Student: The target is an HMA domain-containing protein from Lapidilactobacillus: MEQLTITLEPLACQSCFEQIQDALEQQPGVGEVAAYFKTNKLVIQFNLKSTSDAELEKVVTSMGYNVAKTSVAR

The starting antibody Fv is: VH: QITLKESGPTLVKPTQTLTLTCTVSGFSLTSAFVHWIRQPPGKALEWLGVISILGVTRYNAAFMSRLTITKDNSKNQVVLTMNNMDPVDTATYYCARDLGGGPAFDYWGQGTLVTVSS VL: DIQMTQSPSSLSASVGDRVTITCKASQDVNIGVAWYQQKPGKAPKLLIYDASTRHTGVPDRFSGSGYGTDFTFTISSLQPEDIATYFCQQGFSFPYTFGQGTKLEIK

Predicted structure:
Amino acid sequence: MEQLTITLEPLACQSCFEQIQDALEQQPGVGEVAAYFKTNKLVIQFNLKSTSDAELEKVVTSMGYNVAKTSVAR
Amino acid sequence: QITLKESGPTLVKPTQTLTLTCTVSGFSLTSAFVHWIRQPPGKALEWLGVISILGVTRYNAAFMSRLTITKDNSKNQVVLTMNNMDPVDTATYYCARDLGGGPAFDYWGQGTLVTVSS
Amino acid sequence: DIQMTQSPSSLSASVGDRVTITCKASQDVNIGVAWYQQKPGKAPKLLIYDASTRHTGVPDRFSGSGYGTDFTFTISSLQPEDIATYFCQQGFSFPYTFGQGTKLEIK
Repeated sequence: MEQLTITLEPLACQSCFEQIQDALEQQPGVGEVAAYFKTNKLVIQFNLKSTSDAELEKVVTSMGYNVAKTSVAR
Repeated sequence: QITLKESGPTLVKPTQTLTLTCTVSGFSLTSAFVHWIRQPPGKALEWLGVISILGVTRYNAAFMSRLTITKDNSKNQVVLTMNNMDPVDTATYYCARDLGGGPAFDYWGQGTLVTVSS
Repeated sequence: DIQMTQSPSSLSASVGDRVTITCKASQDVNIGVAWYQQKPGKAPKLLIYDASTRHTGVPDRFSGSGYGTDFTFTISSLQPEDIATYFCQQGFSFPYTFGQGTKLEIK
């Protein structure tokens, strides 16, 4: 499993993170998703054989949220 | 012009399943979230659930055992199904739009009153 | 669930009066509060979102403020067409919850 960290532009709503978390958890190849409201971060465990960091970032941006940066740990 | 319109039966017997359809116009279901919200007569609004741009659902825990929200983007329809109706579920049911970045509902349907009685 | 407690439950005011309605959240909701107007037999109409931002087309006399748990909605100069019930809504945490409403009448 790989780990993607997405940092969002600041949001005022915790439910926004819950909606993003729900969407990511339903994507193929995604394991655990942790949402950190106070630091504007999502930490995503994923399988490169089923998805990619680029595809998962696209899920977030297609929901209308702005991504400030990403990092991948292998 | 952005519109939402609820349609379905207005009278339901206890234990029956309610199915309501929200038909939208003036925007795409691929660009907005749709929520279901109800208002019992003379009471506060109650949020029921949401379906996201991508079709992901979240339900109010108080109703989640008997709620299902689905959509068909090509038909501009969002469907609420609520099982095991009871007289306390008598309310005006609304569908409402949210653009996903805000915690507020900028456009509402006119609402449909659903009466649950024997 | 986050409780939204609104006060007063009703009020009566004259045309031109300044009207103030408050909402208290049972937990911190940041700025995640919206205010709605609802006339009898009609759907709610969004007036204010994010605590203080007026929705498009909403007259300047409507305003909101607050952060955390204490929120205020103000009509600076009451007009006859403002007769309605007003309520707050938090959108910070699921489930979204609404205040019980304030029925505003003209005396």

Tutor: These structures and binding effects are model predictions, so experiments might show something different.

Student: With the heavy chain (HC) and light chain (LC) each numbered sequentially, what does HC p.Gly100Pro do?

Tutor: It ranks better and becomes the running best. In CDR-H3, glycine's backbone hydrogen bond to target Tyr65 gives way to proline packing against target Gly64 and Tyr65. HC Leu54 also gains contact with target Ser62. Proline probably adds surface while stiffening the loop.

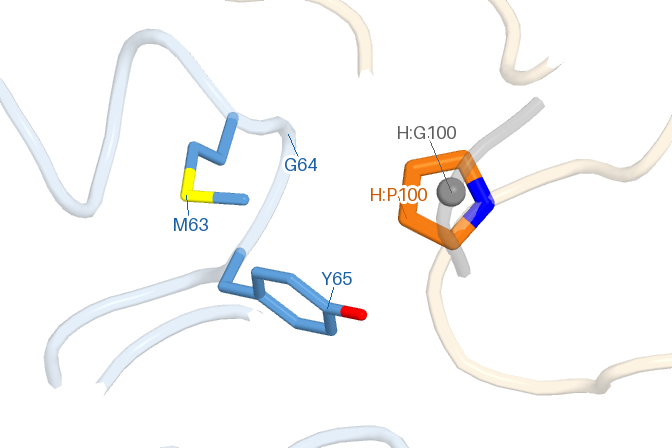
HC p.Gly100Pro beside target Met63, Gly64 and Tyr65, with the old residue gray, the new orange and the target blue. Only one of the repeated predictions is pictured each time, with dashes for its possible hydrogen bonds; some don't hold up in repeat predictions, and the text doesn't count them.

Student: What about HC p.Ile53Val with LC p.Phe92Val?

Tutor: Predicted affinity falls sharply. HC Ile53 in CDR-H2 rests on target Met63. LC Phe92 in CDR-L3 covers target Ala12, Cys13, Gln14 and Phe37, and its backbone bonds to those of Gln14 and Ser15. The variant cannot be placed reliably. Both swaps remove hydrophobic bulk, so either could be responsible.

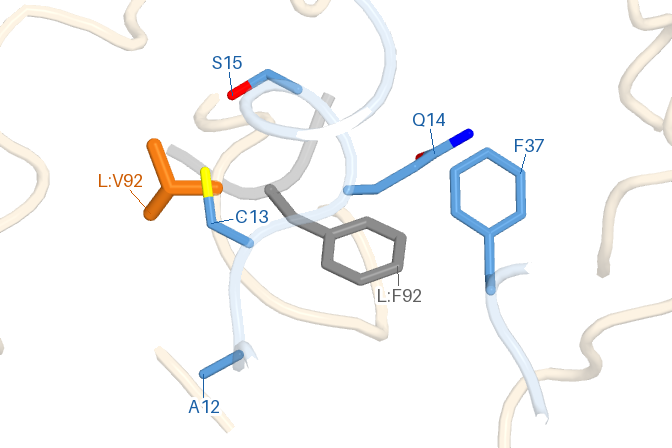
LC p.Phe92Val with target Ala12, Cys13, Gln14, Ser15 and Phe37.

Student: And HC p.Pro100Gly with LC p.Phe94Asp?

Tutor: That ranks far worse, with no dependable pose. It undoes the proline and puts a charge where LC Phe94, in CDR-L3, lies against target Ser15, Glu18 and Gln19. Glu18 might repel aspartate, but this round cannot separate the swaps.

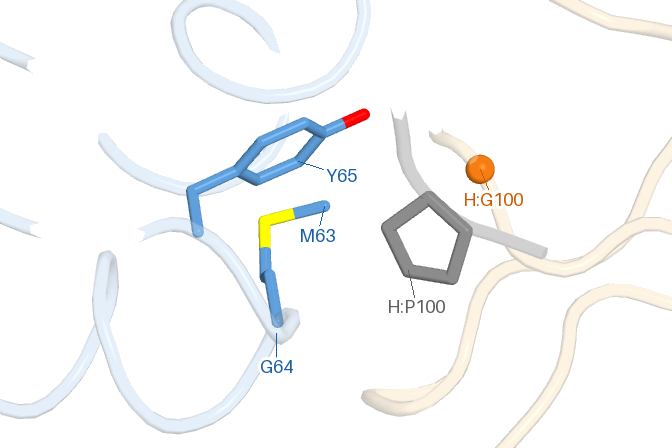
HC p.Pro100Gly, overlaid on the earlier pose, with target Met63, Gly64 and Tyr65.

Student: How do HC p.Phe33Gln and LC p.Gly32Val fare together?

Tutor: The modelled interface improves, and both join the running best. In CDR-H1, phenylalanine's packing against target Gln19 and Met63 becomes a glutamine hydrogen bond to Gln19. In CDR-L1, valine reaches target Ala12 and Cys13, where glycine has no consistent contact. LC Asn30 also meets target Ala12, although HC Leu54 and Pro100 lose their packing. Either swap, or both, may supply the gain.

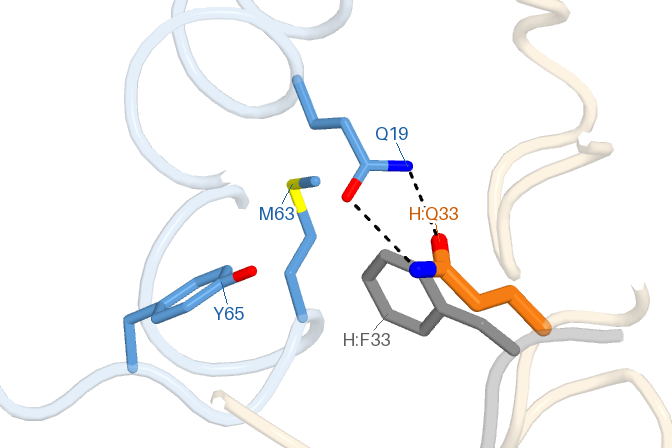
HC p.Phe33Gln with target Gln19, Met63 and Tyr65.

Student: What happens with LC p.Phe94Val?

Tutor: It ranks much lower. The phenylalanine lies against Ser15 and Gln19 on a target helix, and valine yields no trustworthy pose. Valine is hydrophobic too, but may be too short to cover that surface.

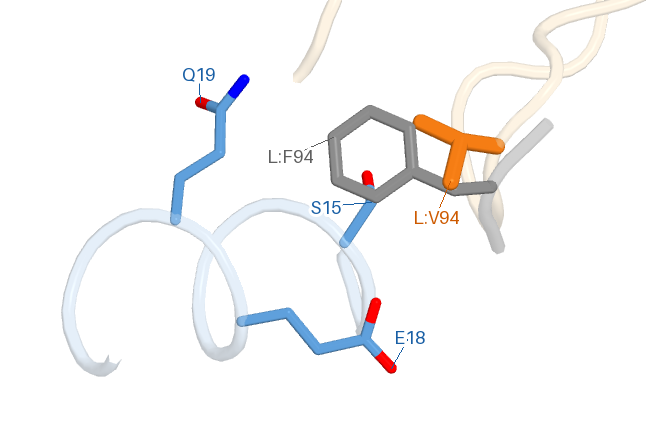
LC p.Phe94Val with target Ser15, Glu18 and Gln19.

Student: And LC p.Phe92Tyr?

Tutor: The ranking is about level, so the running best keeps phenylalanine. Tyrosine preserves the backbone bonds and the packing against target Ala12, Cys13 and Gln14, but loses Phe37. The extra hydroxyl seems tolerated without offering an advantage.

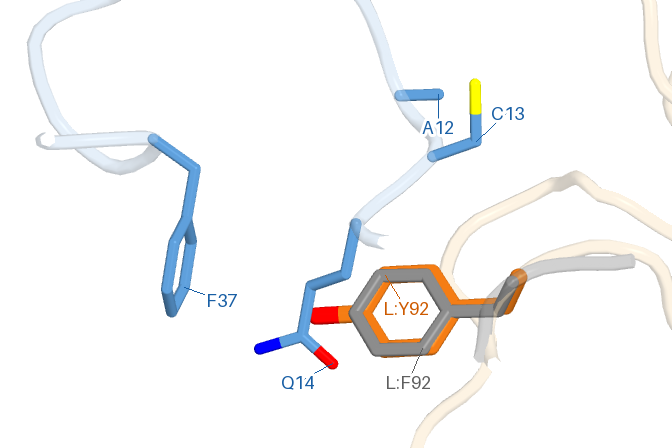
LC p.Phe92Tyr with target Ala12, Cys13, Gln14 and Phe37.

Student: What does HC p.Val56His with LC p.Phe92Met give?

Tutor: A large decrease in predicted affinity. In CDR-H2, histidine retains valine's packing against target Asp22 and Gln26 and adds a hydrogen bond to Gln26. Methionine keeps the phenylalanine's contacts except target Ala12. Losing the rigid ring may matter, but the contacts hardly explain such a drop, and neither swap is isolated.

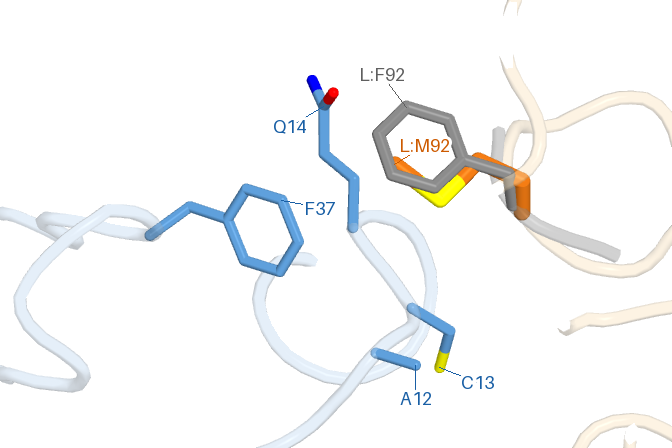
LC p.Phe92Met with target Ala12, Cys13, Gln14 and Phe37.

Student: How about LC p.Phe94Ala?

Tutor: It ranks far worse, and its placement is uncertain. A lone methyl group presumably cannot replace the ring against target Ser15 and Gln19, which agrees with the valine result.

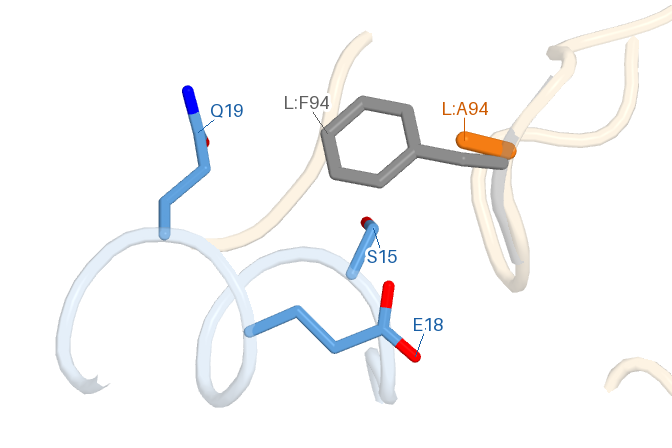
LC p.Phe94Ala, overlaid on the earlier pose, with target Ser15, Glu18 and Gln19.

Student: What follows from HC p.Gly101Glu?

Tutor: The modelled interface deteriorates severely, leaving no reliable pose. This CDR-H3 glycine only grazes target Cys13, Cys16 and Tyr65. There may be no room for a charged side chain, or the loop may need glycine's backbone freedom.

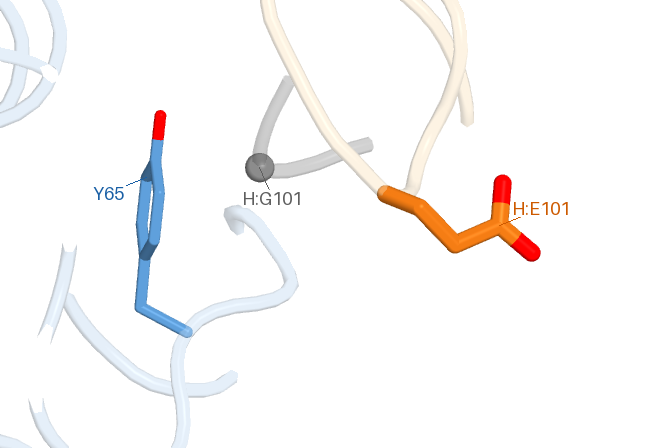
HC p.Gly101Glu, overlaid on the earlier pose, with target Tyr65.

Student: And LC p.Asn30Tyr?

Tutor: Predicted affinity decreases. The CDR-L1 asparagine sits against target Ala12, whereas tyrosine only brushes it. The larger ring apparently fits this spot less well.

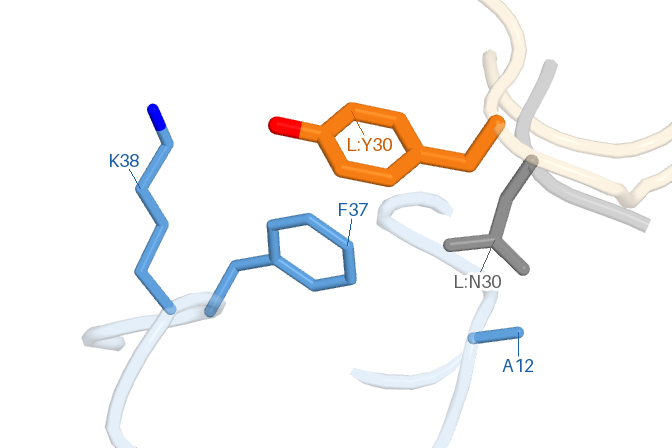
LC p.Asn30Tyr with target Ala12, Phe37 and Lys38.

Student: What does LC p.Ser93Pro do?

Tutor: It ranks far lower, with no well-defined binding position. The serine scarcely meets target Gln14 and Ser15, but it lies between LC Phe92 and Phe94. Proline restricts the backbone and lacks an amide hydrogen, so it may distort the stretch that presents both rings.

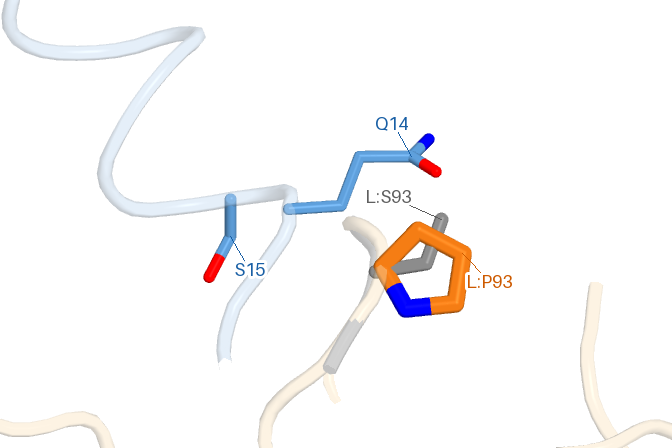
LC p.Ser93Pro, overlaid on the earlier pose, with target Gln14 and Ser15.

Student: How does the round with HC p.Arg58Pro and LC p.Phe94Leu go?

Tutor: Predicted affinity falls steeply, and the pose is unresolved. Proline cannot make the CDR-H2 arginine's salt bridges to target Glu18 and Asp22, while leucine lacks the flat ring that meets target Ser15 and Gln19. Both losses are plausible causes.

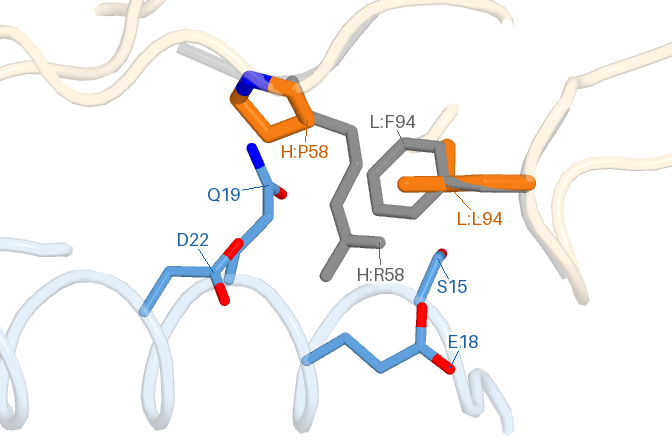
LC p.Phe94Leu and HC p.Arg58Pro, overlaid on the earlier pose, with target Ser15, Glu18, Gln19 and Asp22.

Student: And HC p.Val56Lys with LC p.Gly91Thr?

Tutor: The pair ranks much worse. Lysine forms salt bridges with target Asp22 and Glu25 but gives up valine's packing against Gln26. In CDR-L3, threonine keeps glycine's backbone hydrogen bond to target Ser15. These contacts do not account for the size of the fall; strain from replacing glycine is one possibility.

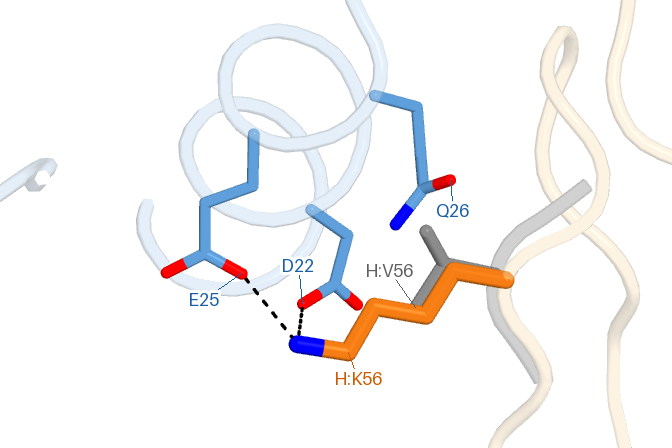
HC p.Val56Lys, with the old binder overlaid on the new pose, beside target Asp22, Glu25 and Gln26.

Student: What about HC p.Pro103Phe?

Tutor: The modelled interface deteriorates greatly. This CDR-H3 proline nestles against target Cys13 and Cys16, while phenylalanine holds no stable contact. The compact ring probably suits both the available space and the loop's shape.

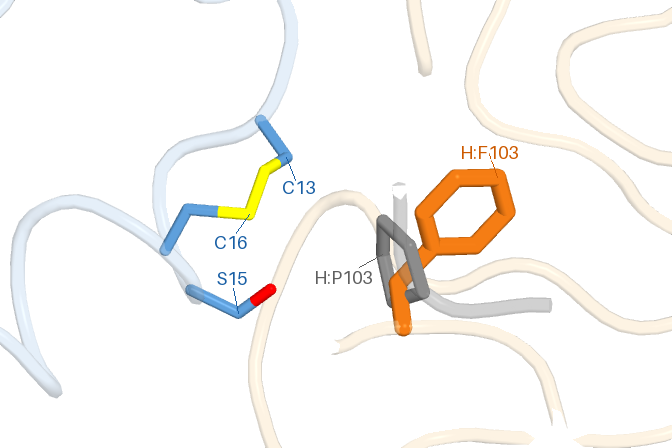
HC p.Pro103Phe with target Cys13, Ser15 and Cys16.

Student: And HC p.Gly102Arg?

Tutor: Predicted affinity rises sharply, making this the running best. Neither glycine nor arginine at this CDR-H3 position consistently touches the target. However, HC Pro100 regains target Gly64 and Tyr65, and HC Gly101 gains a backbone hydrogen bond to Tyr65, while LC Asn30 loses target Ala12. The benefit may be indirect, with arginine favoring a loop shape that positions its neighbors better.

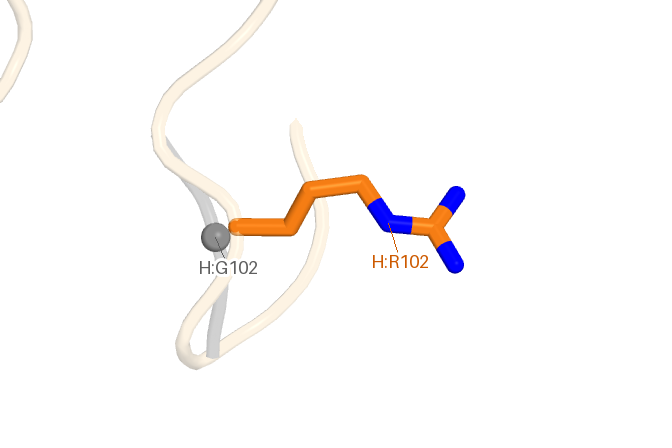
HC p.Gly102Arg, with no target residue near enough to be drawn.

Student: Which design ranks highest overall?

Tutor: The one carrying HC p.Phe33Gln, p.Gly100Pro and p.Gly102Arg with LC p.Gly32Val. It ranks far better than the start, and its interface is predicted with confidence: VH: QITLKESGPTLVKPTQTLTLTCTVSGFSLTSAQVHWIRQPPGKALEWLGVISILGVTRYNAAFMSRLTITKDNSKNQVVLTMNNMDPVDTATYYCARDLPGRPAFDYWGQGTLVTVSS VL: DIQMTQSPSSLSASVGDRVTITCKASQDVNIVVAWYQQKPGKAPKLLIYDASTRHTGVPDRFSGSGYGTDFTFTISSLQPEDIATYFCQQGFSFPYTFGQGTKLEIK

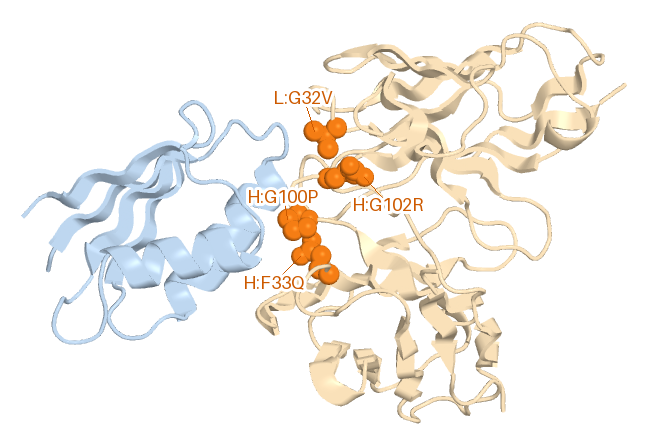
The whole final complex, with the target pale blue, the binder pale orange and side chains that differ from the start as orange spheres.

Student: So what does this target want from a binder?

Tutor: Along target Ala12 to Gln19, the predictions favor aromatic rings: phenylalanine or tyrosine at LC 92 and phenylalanine at LC 94, with LC Gly91 and Tyr96 hydrogen bonding to target Ser15. Compact LC Val32 and HC Pro103 cover target Cys13. HC Gln33 offers target Gln19 a polar partner, though its benefit is seen only together with LC Val32.

Around target Met63 to Tyr65, they favor nonpolar packing from HC Ile53, Leu54 and Pro100, a backbone bond from HC Gly101, and HC Arg102, perhaps for loop shape. Acidic target Glu18 and Asp22 pair with positive HC Arg58, while HC Val56 lies against the same helix.

They disfavor small residues at LC 94, proline at LC 93, glutamate at HC 101, and large rings at HC 103 or LC 30. An added hydrogen bond or salt bridge does not ensure a higher rank, and residues with little target contact can still matter greatly.